# Fitting an antibody to an acidic and hydrophobic surface

A surface that mixes carboxylates with exposed hydrocarbon poses a chemical problem: a binder must cover the greasy parts without stranding the charges away from water. Such a site lies on the helices and loops of this target, a conserved phage C-terminal domain-containing protein from Edwardsiella. Nothing here has been made or assayed; all structures and binding effects are predictions.

Target: MAEQVSILIDHLNQNIATLADKLGKPKPLGFRKGTSAAKQVAARLREGFTVEDCLLVMDYLSEMWGADPEMREYLCPTTIFRASKFDERVVKATNWANAGRPSRCGNSWNRGSASPFGASTGPHWNSPEGWESTL

Starting antibody Fv: VH: QVQLVQSGAEVKKPGASVKVSCKASGYTFTDSIISWVRQAPGQGLEWMGWINPKDGSTNYAQKLQGRVTMTTDTSTSTAYMELRSLRSDDTAVYYCARGRVRYPSALELWGRGTLVTVSS VL: DIQMTQSPSSVSASVGDRVTITCRASQGIDLFLAWYQQKPGKAPKLLIYAASSLQSGVPSRFSGSGSGTDFTLTISSLQPEDFATYYCQQYYQVFTTFGGGTKVEIK

Structure prediction before any mutation:
């Protein structure tokens, strides 16, 4: 449990650092592993969500909110892992993953663009029907 | 008991088709992707494709496109893999495996395998 | 497609040895890397998921490390039951690929 929480916090910190670098901003200090924020991550794991669920939601929201100047400030454990929202976020992140981790361009999803948080270059060929409407 | 029970061994001639079944029990069938992986004698693992039982979506390995069909029957919690136009190099043990989540994942539970022999 | 290159293809080792197996992805796969053990005539068994997370029931002498493109499976003190073939798997994309395998043999 504690090792998985540490891995997830490190992953979020890496995503935030990557975003800061892309925006030409100083590398942020990052979230600490022994804080109440880490307790939110641990609580979702105790509820039966997987490490993969958590990684995927962080990547999905980093892509979605990182593109939005007003939303990127909410990339923190207490918001990302909020109990009342997390199940829905896993569903949306799942749909995003099954669509090939598309990148965000403005307010729309882009199948062909490389992203630091999205898939490698190239679109998915077997995307679920209507994937854009589920994200 | 969480398990995947596969159909028995099959012997086929070149040009025929084979359909292997994989019955899941002890978990919610639609919560996990089912992957199919084969292993020729003395060789490594080769991913064939996966099916998401929730929506029926599939993804097949490029070299098998056009020859493979994966389906599920959620009422019986059973996944199927059909391989058509069999060749001698399709001789392998065919595994079904359950992913950890409803998207591509590590394969946490494996069937015992189904030997398919294509005799020339 | 993402190719997974394992090395070495085989290793001879004694009980108690530290064994290290590497896996390299042709492009970044983040932490979406699994390790499997397979014994002759048996299905593969999941050891490690998400690069470093130990699967339930797997002995703590197994550990995984790495991110991005370079990954390592370590057996800290080899036991007789650890002689097997080991495979890595990427699951970053909607399709998946396995490494070619590493056979760990008794010296």
């Amino acid at each position: 449990m504690a090792e998985q929480v540490s891995i997830l916090i490190d992953h979020l910190n890496q995503n935030i650092a990557t975003l800061a670098d892309k925006l030409g901003k100083p590398k942020p200090l990052g979230f600490r592993k022994g804080t109440s924020a880490a307790k939110q991550v641990a609580a979702r794991l105790r509820e039966g969500f997987t490490v993969e669920d958590c990684l995927l939601v962080m990547d999905y929201l980093s892509e979605m909110w990182g593109a939005d100047p007003e939303m990127r400030e909410y990339l923190c454990p207490t918001t990302i892992f909020r109990a009342s929202k997390f199940d829905e976020r896993v569903v949306k992140a799942t749909n995003w993953a099954n669509a090939g981790r598309p990148s965000r361009c403005g307010n729309s999803w882009n199948r062909g663009s490389a992203s630091p948080f999205g898939a490698s270059t190239g679109p998915h060929w077997n995307s679920p029907e209507g994937w854009e409407s589920t994200l | 008991q969480v398990q995947l029970v596969q159909s028995g061994a099959e012997v086929k001639k070149p040009g025929a088709s084979v359909k292997v079944s994989c019955k899941a029990s002890g978990y919610t069938f639609t919560d996990s992707i089912i992957s199919w992986v084969r292993q020729a004698p003395g060789q490594g693992l080769e991913w064939m494709g996966w099916i998401n039982p929730k929506d029926g979506s599939t993804n097949y390995a490029q070299k098998l496109q056009g020859r493979v069909t994966m389906t599920t029957d959620t009422s019986t919690s059973t996944a199927y893999m059909e391989l058509r136009s069999l060749r001698s190099d399709d001789t392998a043990v065919y595994y079904c495996a359950r992913g950890r989540v409803r998207y591509p994942s590590a394969l946490e539970l494996w069937g015992r395998g189904t030997l398919v022999t294509v005799s020339s | 497609d993402i190719q997974m290159t394992q090395s070495p293809s085989s290793v001879s080792a004694s009980v108690g040895d530290r064994v290290t197996i590497t896996c390299r992805a042709s492009q970044g796969i983040d932490l979406f890397l699994a390790w499997y053990q397979q014994k002759p005539g048996k299905a593969p068994k999941l050891l490690i998921y998400a690069a470093s997370s130990l699967q339930s029931g797997v002995p703590s002498r197994f550990s995984g490390s790495g991110s991005g493109t370079d990954f390592t499976l370590t057996i800290s003190s080899l036991q007789p039951e650890d002689f097997a073939t080991y495979y890595c798997q990427q699951y970053y994309q909607v399709f998946t690929t396995f490494g070619g395998g590493t056979k760990v043999e008794i010296k």

H: and L: mark the heavy and light chains, each numbered sequentially; unprefixed residues belong to the target. Each mutant is built on and compared with the template, the best design so far.

## 1. H:Ile33Val/L:Gln93Ser

H:Ile33 has no stable target contact, and L:Gln93 grazes Ser120. Predicted affinity is much higher, and this mutant becomes the template. Neither new residue engages the target, although L:Phe95 now rests against Trp125. The contacts do little to explain so large a gain.

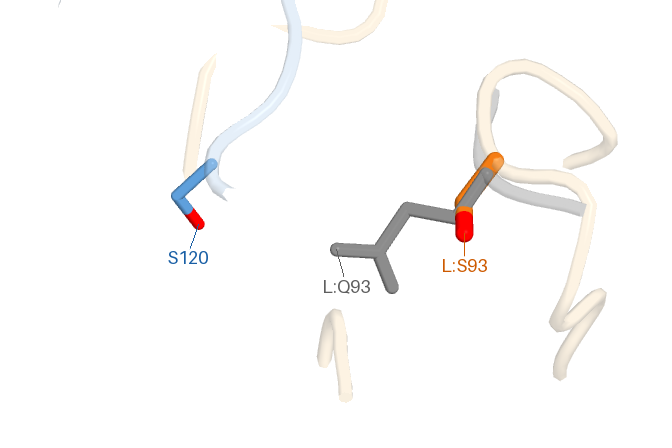
L:Gln93Ser beside Ser120, with the old side chain gray, the new one orange and target residues blue. Only one of the repeated predictions is pictured each time, with dashes for its possible hydrogen bonds; the text goes by what most predictions agree on, which may be fewer bonds.

## 2. H:Ile34Leu/L:Phe95Tyr

H:Ile34 makes no lasting target contact, while L:Phe95 lies against His124 and Trp125. The pair is expected to reduce affinity sharply and is dropped. Neither replacement holds the target, and L:Tyr92 loses its hydrogen bond to the Phe117 backbone. The added hydroxyl may fit poorly, or H:Leu34 may disturb its loop.

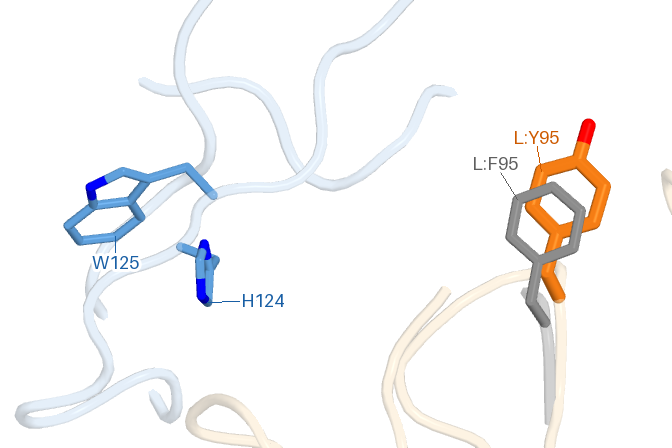
L:Phe95Tyr with His124 and Trp125.

## 3. H:Val101Ser/L:Val94Tyr

H:Val101 contacts Thr50, and L:Val94 contacts Asn98 and Trp125. Predicted affinity is lower, so the template stays. The serine only brushes Thr50 and Asp53, the tyrosine meets Gly122 and Pro123 instead, and L:Phe95 leaves Trp125. The larger ring may unsettle CDR-L3, though either change could be responsible.

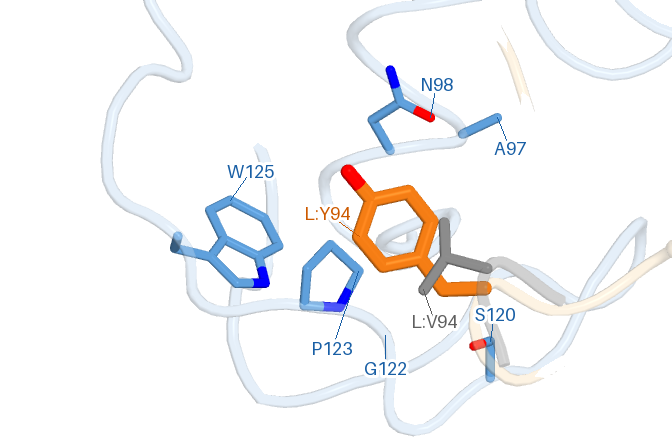
L:Val94Tyr with Asn98, Gly122, Pro123 and Trp125.

## 4. H:Pro104Asp/L:Asp30Tyr

H:Pro104 skims Asn98; L:Asp30 sits against His11, near the like-charged Asp59. This combination is predicted to diminish binding greatly and is discarded. No reliable binding arrangement emerges. Losing proline's rigidity, adding acid near an acidic surface or crowding position 30 could each contribute.

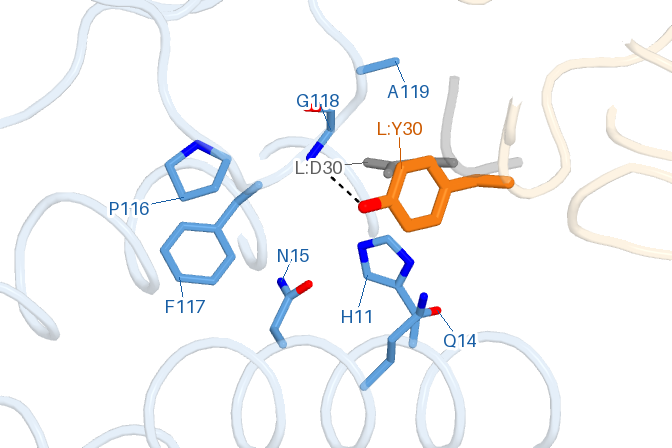
L:Asp30Tyr with His11 and the loop from Pro116 to Ala119.

## 5. L:Asp30Gly

L:Asp30, still beside His11 and Asp59, now changes alone. Glycine is predicted to boost binding and enters the template. The binder shifts, forming backbone-to-backbone hydrogen bonds from L:Gly30 to Gly118 and Ala119, and from L:Ile29 to Ala119. Removing the side chain probably relieves repulsion and lets the loops approach, outweighing lost contacts with Phe117 and Trp125.

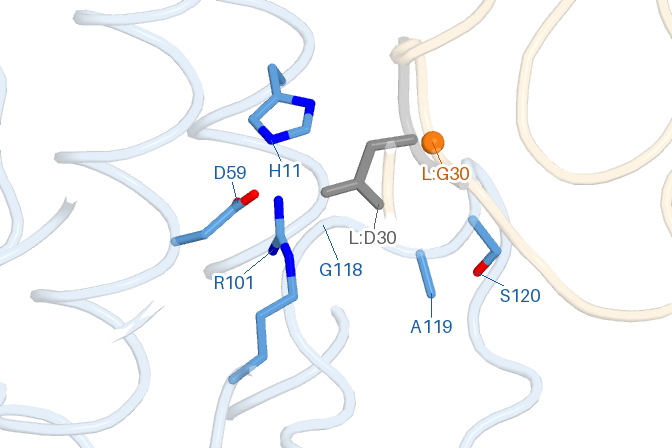
L:Asp30Gly with His11, Asp59, Gly118 and Ala119.

## 6. L:Phe32Ala

The L:Phe32 ring covers Leu55. With alanine, predicted affinity is far lower, and phenylalanine is kept. The binder repositions, alanine merely grazes Ser120, and L:Tyr91 loses its hold on Glu52. The ring likely both buries hydrophobic surface and steadies neighboring polar contacts.

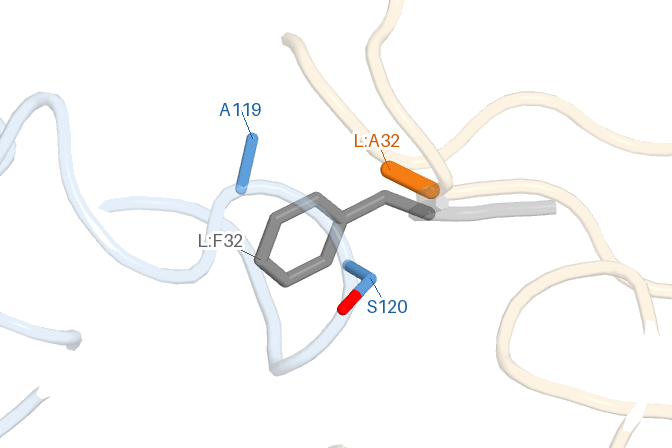
L:Phe32Ala near Ala119 and Ser120, with the old binder laid onto the new pose.

## 7. H:Tyr103Arg/L:Phe32Tyr

H:Tyr103 lies against Glu52, Leu56 and Thr94, hydrogen bonding to Asp53 and the backbones of Glu52 and Asp53; L:Phe32 covers Leu55. These changes are expected to reduce affinity, and neither is retained. Yet arginine forms a salt bridge with Asp53, and the new tyrosine hydrogen bonds to Asp59, Arg101 and the Leu56 backbone. Those bonds may not repay the cost of shedding water, and L:Val94 also loses Asn98.

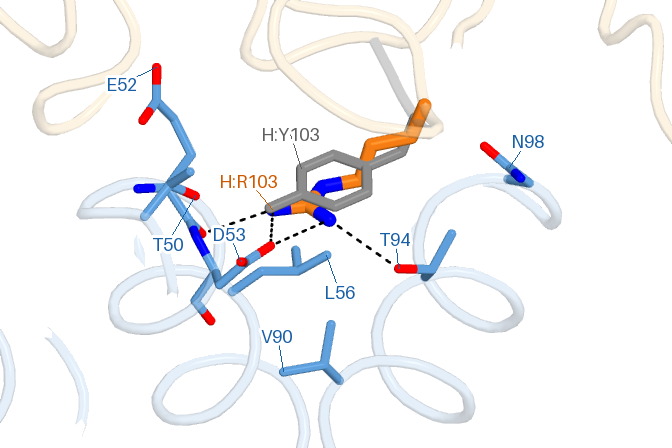
H:Tyr103Arg with Glu52, Asp53, Leu56 and Thr94.

## 8. L:Tyr49Ile

The framework residue L:Tyr49 hydrogen bonds to Gln4. Isoleucine is predicted to diminish binding severely, so tyrosine stays. The complex cannot be modelled with confidence. A short, branched side chain offers neither the hydroxyl nor the flat ring, and either may be needed.

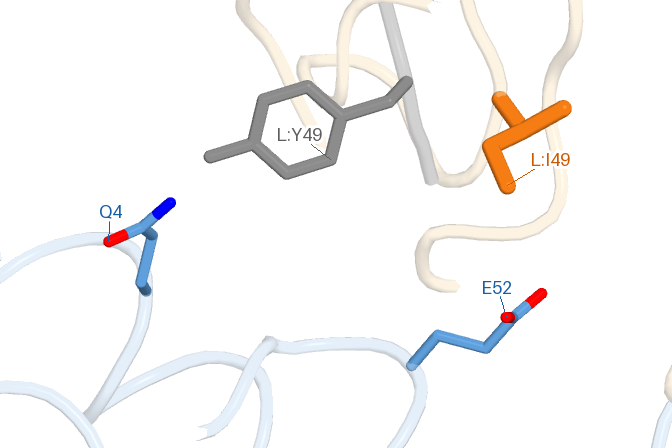
L:Tyr49Ile with Gln4 and Glu52.

## 9. H:Val101Gly/L:Gly28Arg

H:Val101 rests on Thr50, and L:Gly28 lightly touches Ala119. Together the changes are expected to enhance affinity, and both join the template. Glycine makes no stable contact and arginine just reaches Pro116. However, H:Tyr103 gains a hydrogen bond to Thr50, the H:Arg102 backbone to Asn98, and L:Tyr92 to the Phe117 backbone, while several earlier backbone bonds disappear. Glycine may let CDR-H3 settle differently, but its share is not isolated.

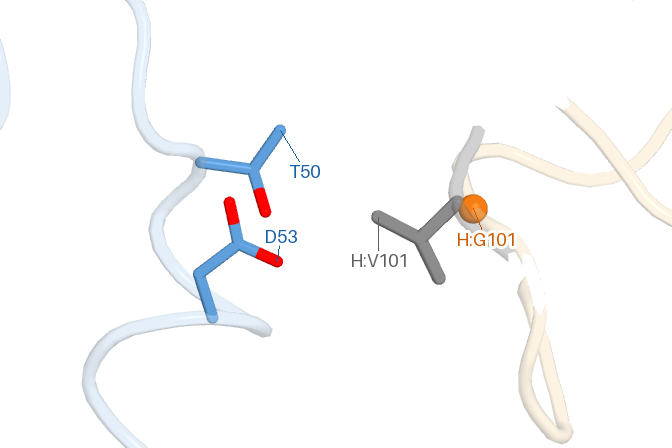
H:Val101Gly with Thr50 and Asp53.

## 10. H:Tyr103Ile/L:Phe32Trp

H:Tyr103 hydrogen bonds to Thr50 and Asp53 while contacting Glu52, Leu56 and Thr94; L:Phe32 spans Leu55 and Leu56. Predicted affinity is much lower, leaving the template unchanged. In a shifted arrangement, tryptophan reaches more surface and bonds to Asp59, and H:Arg102 pairs with Asp53, but isoleucine only skims Ala97 and Asn98. The new contacts apparently cannot make up for the missing tyrosine, and the bulkier ring may itself displace the binder.

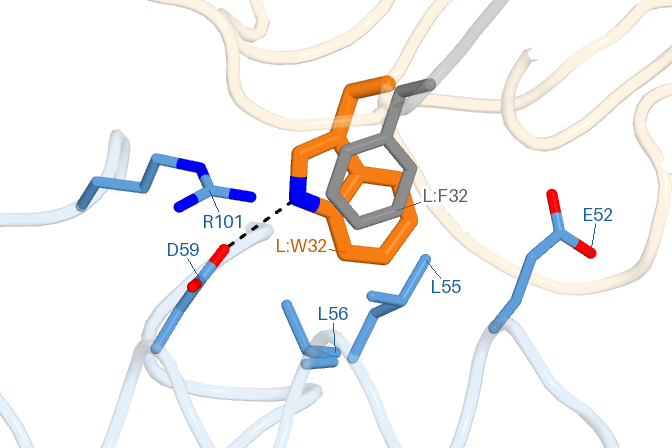
L:Phe32Trp with Glu52, Leu55, Leu56, Asp59 and Arg101.

## 11. L:Arg28Gly/L:Phe95Pro

L:Arg28 brushes Pro116, and L:Phe95 now only grazes His124 and Trp125. The mutant is predicted to diminish binding and is set aside. Neither replacement engages the target, the binder moves, and L:Val94 loses Asn98. Proline may reshape CDR-L3, although removing arginine could also matter.

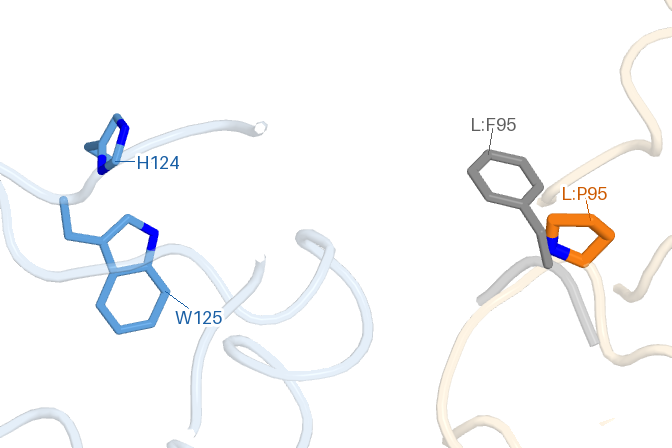
L:Phe95Pro with His124 and Trp125.

## 12. L:Arg28Lys

L:Arg28 has only its glancing contact with Pro116. Predicted affinity is essentially unchanged with lysine, and the template keeps arginine. Lysine finds no stable partner, while L:Leu31 picks up Ile7. This peripheral position seems to accept either cation.

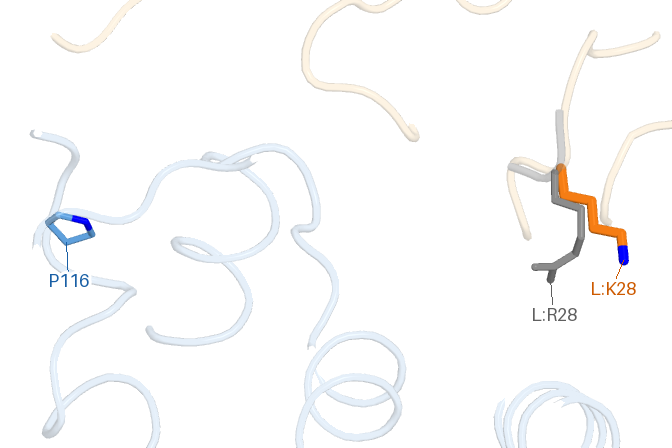
L:Arg28Lys near Pro116.

## 13. H:Tyr103Val

H:Tyr103 links Thr50 and Asp53 with Glu52, Leu56 and Thr94. Valine is expected to reduce affinity and is not adopted. Only the Thr94 contact survives. This single change suggests that the position needs tyrosine's reach and hydrogen bonding as well as hydrophobicity.

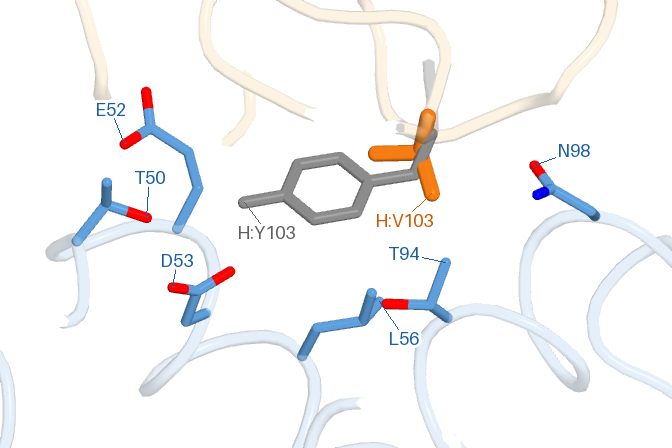
H:Tyr103Val with Thr50, Glu52, Asp53, Leu56 and Thr94.

## 14. H:Arg102Lys/L:Leu31Ile

H:Arg102 bonds through its backbone to Asn98, and L:Leu31 touches His11 and Leu55. Though conservative, the changes are predicted to diminish binding strongly, and both are dropped. Lysine keeps the backbone bond; isoleucine keeps Leu55 but loses His11. Branching closer to the backbone may spoil the fit, but the contacts hardly account for the size of the loss.

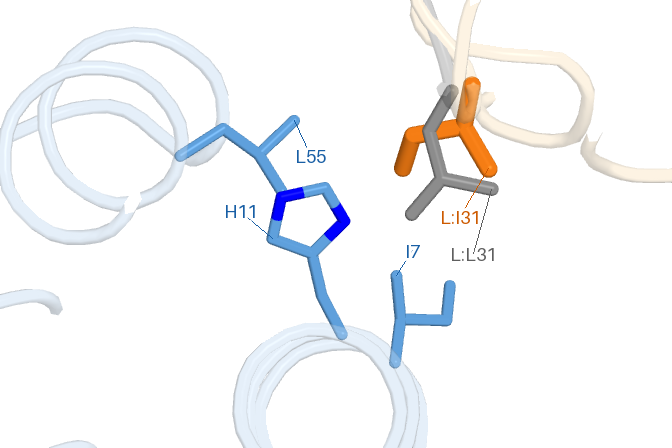
L:Leu31Ile with Ile7, His11 and Leu55.

## 15. H:Tyr103Met/L:Arg28Lys

H:Tyr103 holds its network around Asp53, and L:Arg28 grazes Pro116. Predicted affinity is lower, so the template stands. Methionine only brushes Thr94 and Asn98, lysine has no steady partner, and H:Arg102 loses its bond to Asn98. Since the lysine alone is neutral, losing tyrosine is the likely cause.

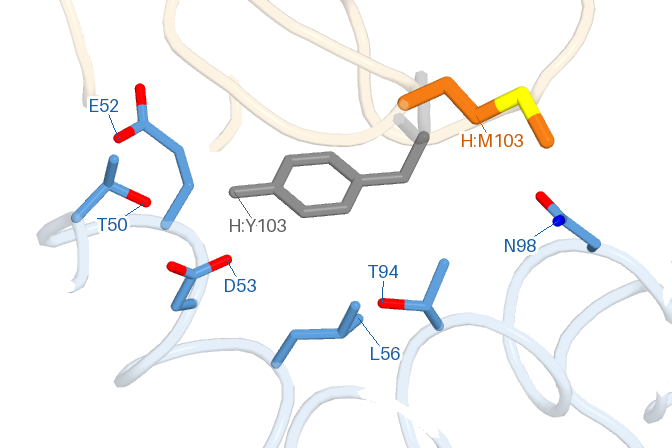
H:Tyr103Met with Thr50, Asp53, Leu56, Thr94 and Asn98.

## What the target wants

The best design is mutant 9, carrying H:Ile33Val/H:Val101Gly/L:Gly28Arg/L:Asp30Gly/L:Gln93Ser. Its interface is confidently modelled, and its predicted affinity is far higher than the starting antibody's.

Final sequence: VH: QVQLVQSGAEVKKPGASVKVSCKASGYTFTDSVISWVRQAPGQGLEWMGWINPKDGSTNYAQKLQGRVTMTTDTSTSTAYMELRSLRSDDTAVYYCARGRGRYPSALELWGRGTLVTVSS VL: DIQMTQSPSSVSASVGDRVTITCRASQRIGLFLAWYQQKPGKAPKLLIYAASSLQSGVPSRFSGSGSGTDFTLTISSLQPEDFATYYCQQYYSVFTTFGGGTKVEIK

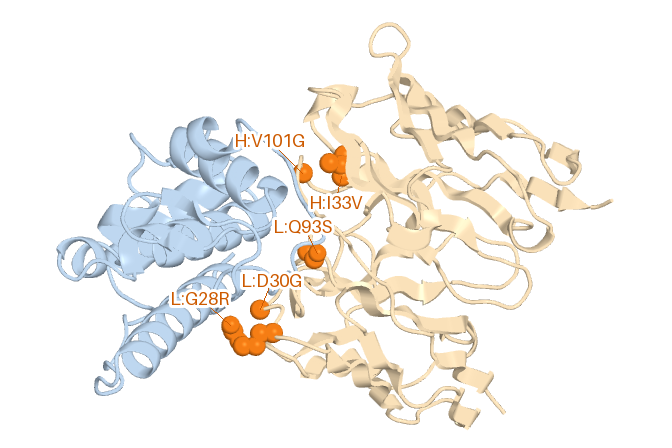
The final complex, with the target pale blue, the binder pale orange and side chains that differ from the start as orange spheres.

The predictions favor an aromatic core: H:Tyr103 bonding to Thr50 and Asp53 while covering Leu56, L:Phe32 over Leu55 and Leu56, and L:Tyr49 reaching Gln4. L:Leu31 and L:Val94 add aliphatic contacts. In the model, H:Arg100 and L:Tyr91 satisfy Glu52, and L:Tyr92 holds Arg101 and the loop around Gly118, though these three are never varied.

Around that core, the predictions favor glycine at L:30 and accommodate glycine at H:101 and either arginine or lysine at L:28. They argue against an acid facing Asp59, against swapping core rings for aliphatic side chains, and against assuming that an extra salt bridge or hydrogen bond makes a better design.